A nanobody against archaeal ribosomal protein S24e

The target was S24e, a protein of the small (30S) ribosomal subunit of archaea.

Target sequence: MKFTLNSYNSLLHRHDVIAKKNYPSNPGLSVVREDIAKHFDKPIDCVVVVAIRGSFGSSEFVLEARVYDSVENLQSIEPKLKIKKGATNG

Starting nanobody sequence: QVQLQESGGGLVQAGGSLRLSCAVSGISFSSVDMYWYRQAPGKQRELVAIILKNGKTPYADSAKGRFTISRDNTKNTVYLQMDNLKPEDTAVYYCNARYLFEPYWGQGTQVTVSS

Predicted complex (target, then binder):
Amino acid sequence: MKFTLNSYNSLLHRHDVIAKKNYPSNPGLSVVREDIAKHFDKPIDCVVVVAIRGSFGSSEFVLEARVYDSVENLQSIEPKLKIKKGATNG
Amino acid sequence: QVQLQESGGGLVQAGGSLRLSCAVSGISFSSVDMYWYRQAPGKQRELVAIILKNGKTPYADSAKGRFTISRDNTKNTVYLQMDNLKPEDTAVYYCNARYLFEPYWGQGTQVTVSS
């Protein structure tokens, strides 16, 4: 895994990460989240994968992620997704 | 294209105030977090303040109580109000946004605080 950005954000208590890694096919969020968590020696609950970008004809993917110091730091910054977005009785 | 342009820097005496502006174009302003950094001569660039898209505004300890970050979504502009300035605040101030795998930086604006 090669890092083009690995900068500690002291105000948000997290690493802001952009990295490149080769995968045989689109890895999906779970695989990337685990790879990043292992690299930083952090629980996966401290990792948010912001985006994954592939290139046509390439096995190299660009990954953007956030690695928080703690689950509490993550929960204080990241929105509570999915529950509120889909919580209409409609 | 994403473009960031800082303004409002200058020379001010200690205890004085300045208001920095950063005009942003090329993206939906409400969809990004905005950052203010500063870099003094011979020092590493340091984070000063953030305004998150959800409205939260964390500050570095050196800025708390003296600096206020804000934004005007109708003008796609982020501001840094700097009060009670000290000589230690002398630096080039940069605004920054991150959009889809790329950081974007303005050219910087010089703030000089004389004793």

The site spanned strand residues of the target, including L5, R14, D16, A51 to R53, V62 to E64 and R66, a loop bearing L11 and L12, and the helical residues S76 and I77. Each chain is numbered sequentially, without an antibody numbering scheme. All structures and effects on binding were computed rather than measured. Each variant was made from, and compared with, the best design so far, called the incumbent.

The first variant carried P103E in the binder's CDR3, where the proline had no steady contact with the target. Its predicted grip was tighter than before, and it became the incumbent. The glutamate only grazed target L5, too little to explain the gain, though removing proline may have let the loop settle differently.

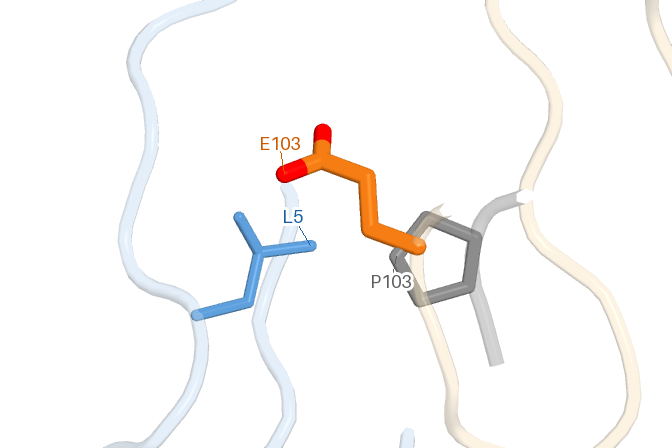
P103E near target L5, with the old side chain in gray, the new one in orange and target residues in blue. Only one of the repeated predictions is pictured each time, with dashes for its possible hydrogen bonds; a bond that most other predictions lack is treated as absent in the text.

Y59L replaced a CDR2 tyrosine that brushed target L11. The edit was predicted to be roughly neutral for binding and was not kept. Leucine made the same faint contact, suggesting that the aromatic ring was dispensable in this design.

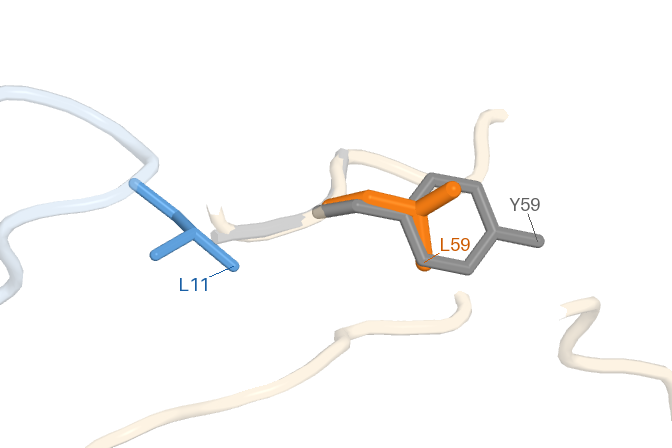
Y59L beside target L11.

F101Y added a hydroxyl to a CDR3 phenylalanine that rested against target A51, I52, R53, V62, L63 and E64. Predicted binding deteriorated sharply, and the incumbent stayed. The variant could not be placed on the target with confidence. A hydroxyl is costly to bury without a hydrogen-bond partner, and this largely nonpolar surface may have offered none.

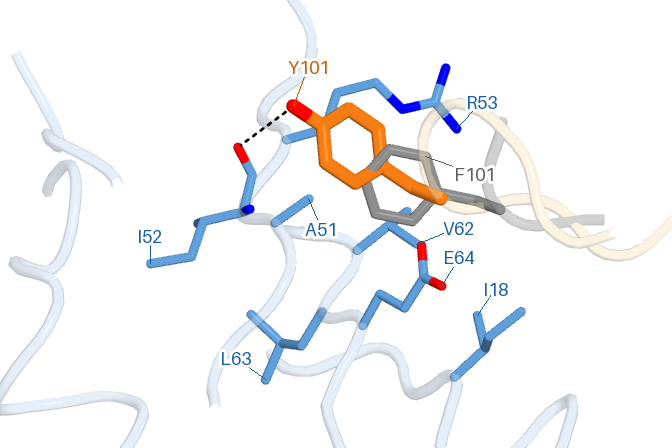
F101Y among target I18, A51, I52, R53, V62, L63 and E64.

N54W changed a CDR2 asparagine at the fringe of target I77. The computed effect was unfavorable, and the edit was dropped. Tryptophan lay against target P79 instead, but its bulk may have disturbed the neighboring fit along the helix.

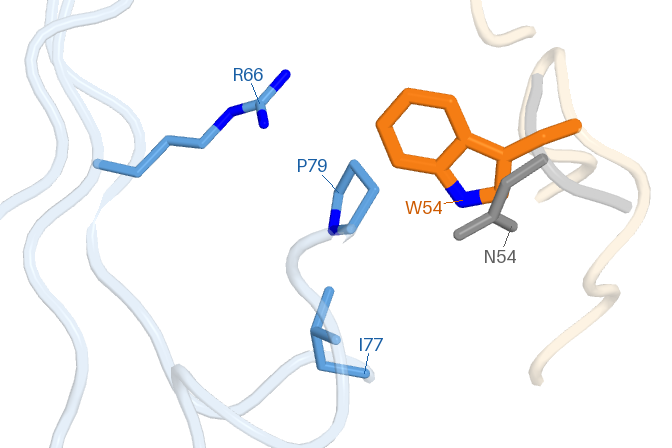
N54W with target R66, I77 and P79.

L100D replaced a CDR3 leucine that made glancing contact with target R53. This sequence was predicted to bind more tightly and became the incumbent, retaining P103E. The aspartate formed a salt bridge with R53. A carboxylate complements arginine's positive charge as leucine cannot, which probably accounted for the gain.

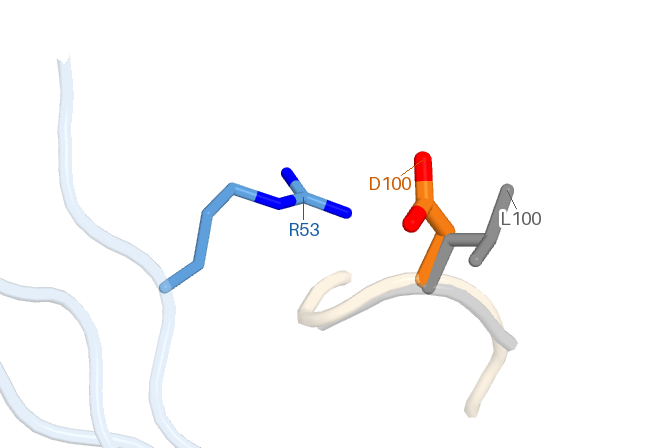
L100D beside target R53.

P58S altered a CDR2 proline nestled against target L11 and L12. Incorporating it was expected to reduce affinity, so proline stayed. Serine still met L11 and hydrogen-bonded to its backbone, but lost L12. The new bond apparently did not repay the loss of proline's nonpolar surface or rigidity.

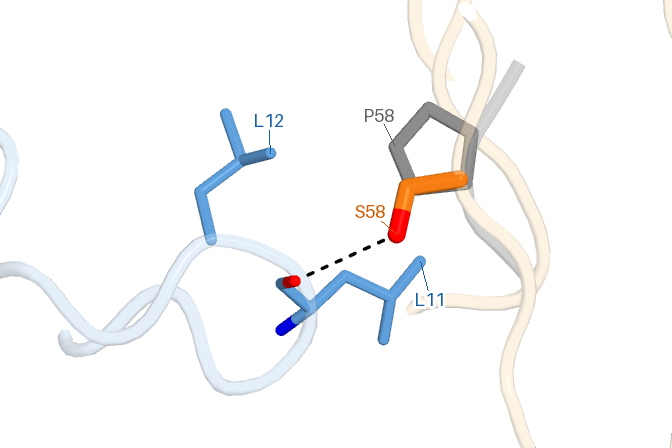
P58S against target L11 and L12.

F101Y was then tried on the incumbent carrying P103E/L100D, whose phenylalanine still covered target A51 to R53 and V62 to E64. The modelled grip was far looser, and the edit was rejected. This time tyrosine found a place against A51, R53, V62 and E64, but without I52 and L63. The hydroxyl seemed to keep the ring from seating fully.

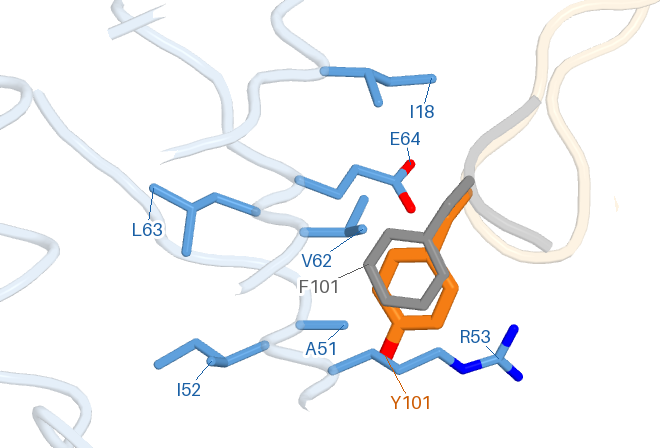
F101Y with target I18, A51, I52, R53, V62, L63 and E64.

E103Q swapped the CDR3 glutamate, lightly touching target L5, for its neutral amide. It was predicted to be detrimental and was set aside. Glutamine actually made fuller contact with L5. Since the two side chains are similar in size, the result pointed to a benefit from the negative charge, although no salt bridge identified a partner.

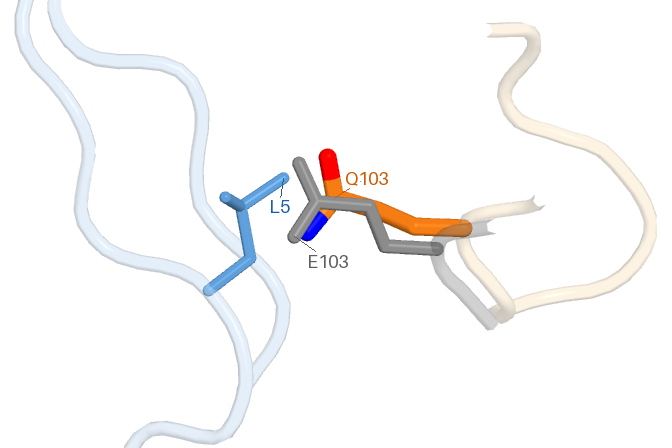
E103Q next to target L5.

Y59F removed the hydroxyl from the CDR2 tyrosine at the edge of target L11. Computed binding fell far below that of the incumbent, which was retained. Phenylalanine grazed L11 just as tyrosine had, so the contacts did not explain the loss. Nor was the missing hydroxyl a sufficient explanation, because leucine had been tolerated here, albeit in an earlier design.

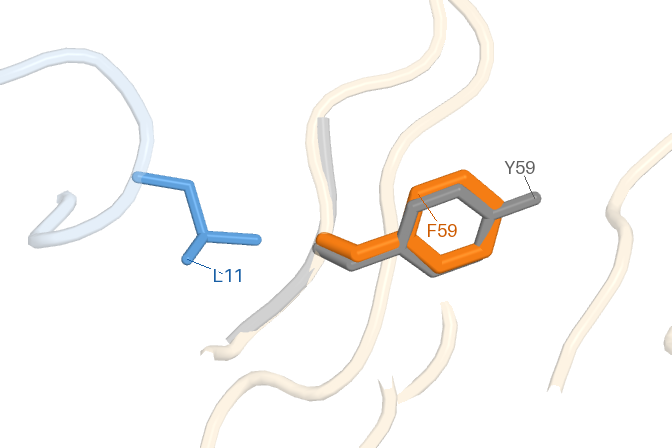
Y59F near target L11.

D100W replaced the CDR3 aspartate that paired with target R53. The prediction was unfavorable, and aspartate was kept. Tryptophan lost the salt bridge and only skimmed the arginine. Its ring could in principle stack against a guanidinium group, but like the original leucine it appeared a poorer partner than a carboxylate.

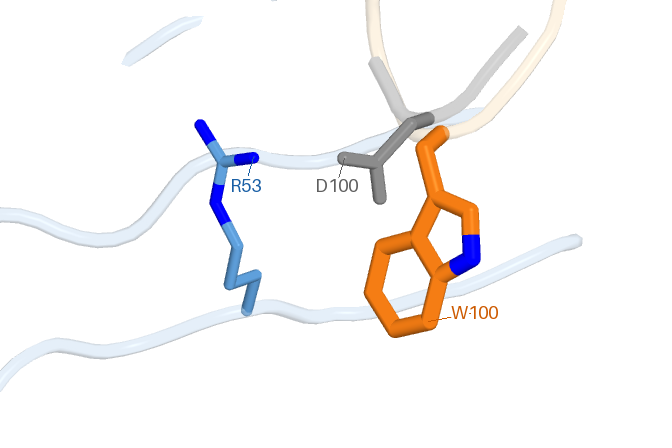
D100W beside target R53.

D33N neutralized a CDR1 aspartate in marginal contact with target R66. The sequence containing it was predicted to bind more loosely and was not carried forward. Asparagine kept the same slight contact. A weaker electrostatic attraction to the arginine was a plausible cause, since such attraction does not require a direct salt bridge.

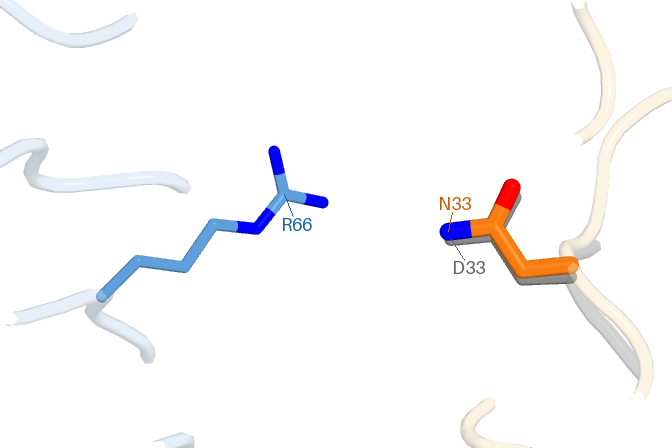
D33N near target R66.

I50L/Y59F combined two CDR2 edits, at an isoleucine lying against target L11 and L12 and at the tyrosine bordering L11. Together they were expected to reduce affinity greatly, and neither was kept. No reliable bound arrangement emerged. Leucine's different branching might have upset the fit, but Y59F alone had already caused a large predicted loss, so I50L could not be judged separately.

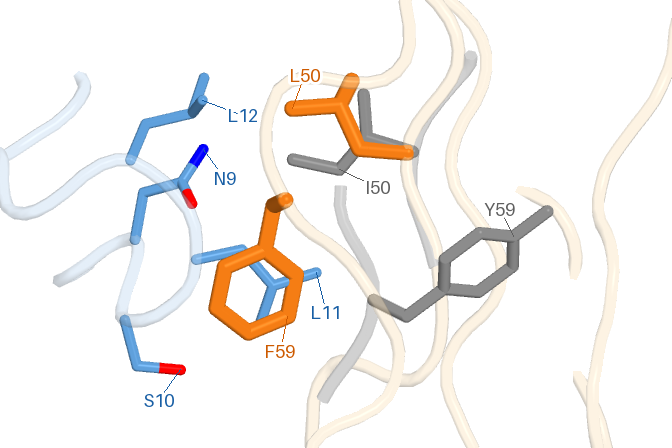
I50L/Y59F laid onto the earlier design's pose, with target N9, S10, L11 and L12.

Y35D/R98I changed a CDR1 tyrosine that brushed target N9, R14 and D16, and a CDR3 arginine that lay against target L5 and formed a salt bridge with D16. The variant's predicted grip was tighter, and it became the incumbent, with P103E/L100D retained. Binder D35 only grazed N9, while I98 rested against L5 and D16. Elsewhere, binder F101 gained a backbone hydrogen bond to target E64, and E103 settled against L5. Binder P58 lost target L12, and D100 lost its salt bridge with R53. Two smaller side chains may have allowed CDR3 to seat more closely on the strands, outweighing both lost salt bridges, but neither edit could be credited alone.

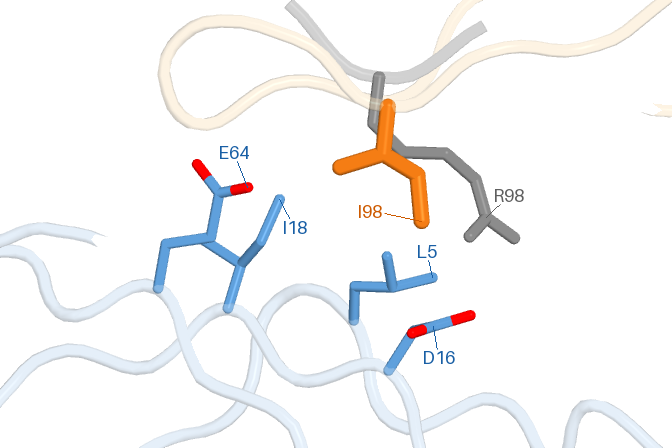
R98I with target L5, D16, I18 and E64.

N54S shortened the CDR2 asparagine, which by now hydrogen-bonded to the backbone of target I77. It was predicted to be about neutral, and the incumbent stood. Serine had no lasting contact with the target, suggesting that the hydrogen bond contributed little. Set beside N54W, this implied that the position tolerated a small side chain better than a bulky one.

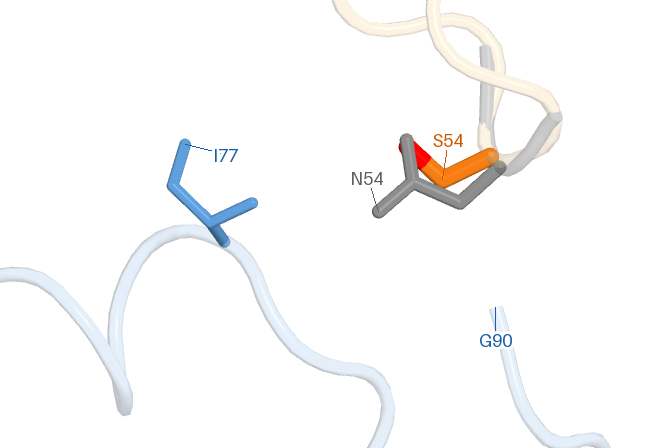
N54S with target I77 and G90.

D33Q/E103W replaced the CDR1 aspartate lying marginally against target R14 and R66, and the CDR3 glutamate resting on target L5. Predicted binding deteriorated markedly, and both edits were discarded. Binder Q33 hydrogen-bonded to R14, and W103 covered target L5 and S7. Despite these contacts, the variant had shed two negative charges, each at a position where neutralization alone had been unfavorable. That was a likely cause, though tryptophan's bulk could also have mattered, and the two edits' shares were unknown.

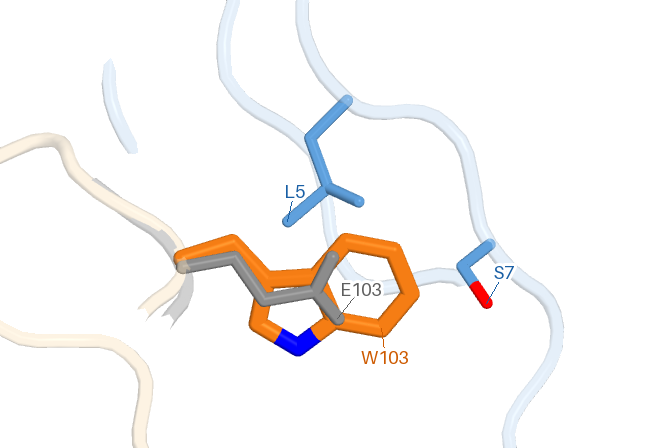
E103W beside target L5 and S7.

Y59Q put a flexible polar side chain in place of the CDR2 tyrosine that skirted target L11. The computed effect was strongly unfavorable, and tyrosine remained. Glutamine kept the faint contact, which again left the loss unexplained. The position may have influenced the nanobody's own conformation, though that would not readily say why leucine had been tolerated and phenylalanine had not.

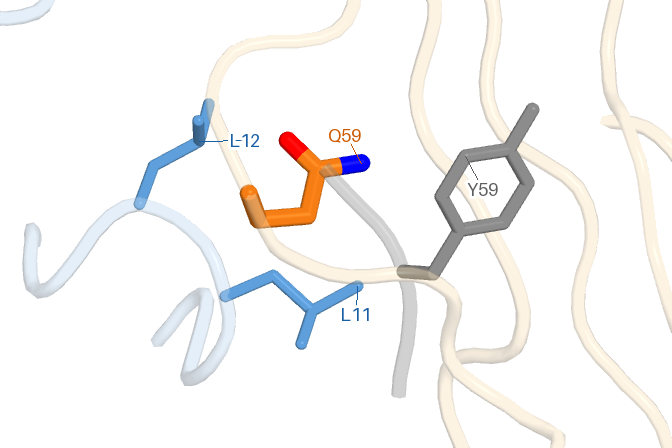
Y59Q with target L11 and L12, the old binder laid onto the new pose.

The best design overall carried Y35D/R98I/L100D/P103E. It was predicted to bind far better than the starting nanobody, and its interface was modelled with confidence.

Final nanobody sequence: QVQLQESGGGLVQAGGSLRLSCAVSGISFSSVDMDWYRQAPGKQRELVAIILKNGKTPYADSAKGRFTISRDNTKNTVYLQMDNLKPEDTAVYYCNAIYDFEEYWGQGTQVTVSS

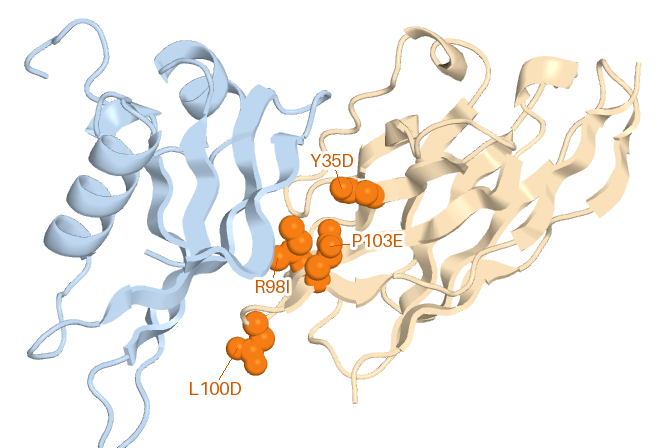
The final complex, with the target in pale blue, the binder in pale orange and the side chains that differ from the start as orange spheres.

For this target, the predictions favored two largely nonpolar contact areas. On the strands, binder F101 covered target A51 to R53 and V62 to E64, and phenylalanine was strongly preferred to tyrosine. Nearby, binder I98 met target L5 and D16, and was favored as a pair with D35. At the target's loop, binder L47, I50, L52 and P58 gathered around L11 and L12, with proline preferred to serine at 58. Binder K56 and N54 hydrogen-bonded to the backbone of target S76 and I77, respectively, although serine served about as well at 54. L47, L52 and K56 were never varied, so their importance rested on contacts alone.

Around these areas, the predictions favored acidic side chains at binder positions 33, 100 and 103, even though none formed a salt bridge in the final complex. They disfavored neutralizing those acids, adding a hydroxyl at 101, placing tryptophan at 54 or 100, and replacing Y59 with phenylalanine or glutamine. A new hydrogen bond or a broader contact was not in itself enough to improve predicted binding.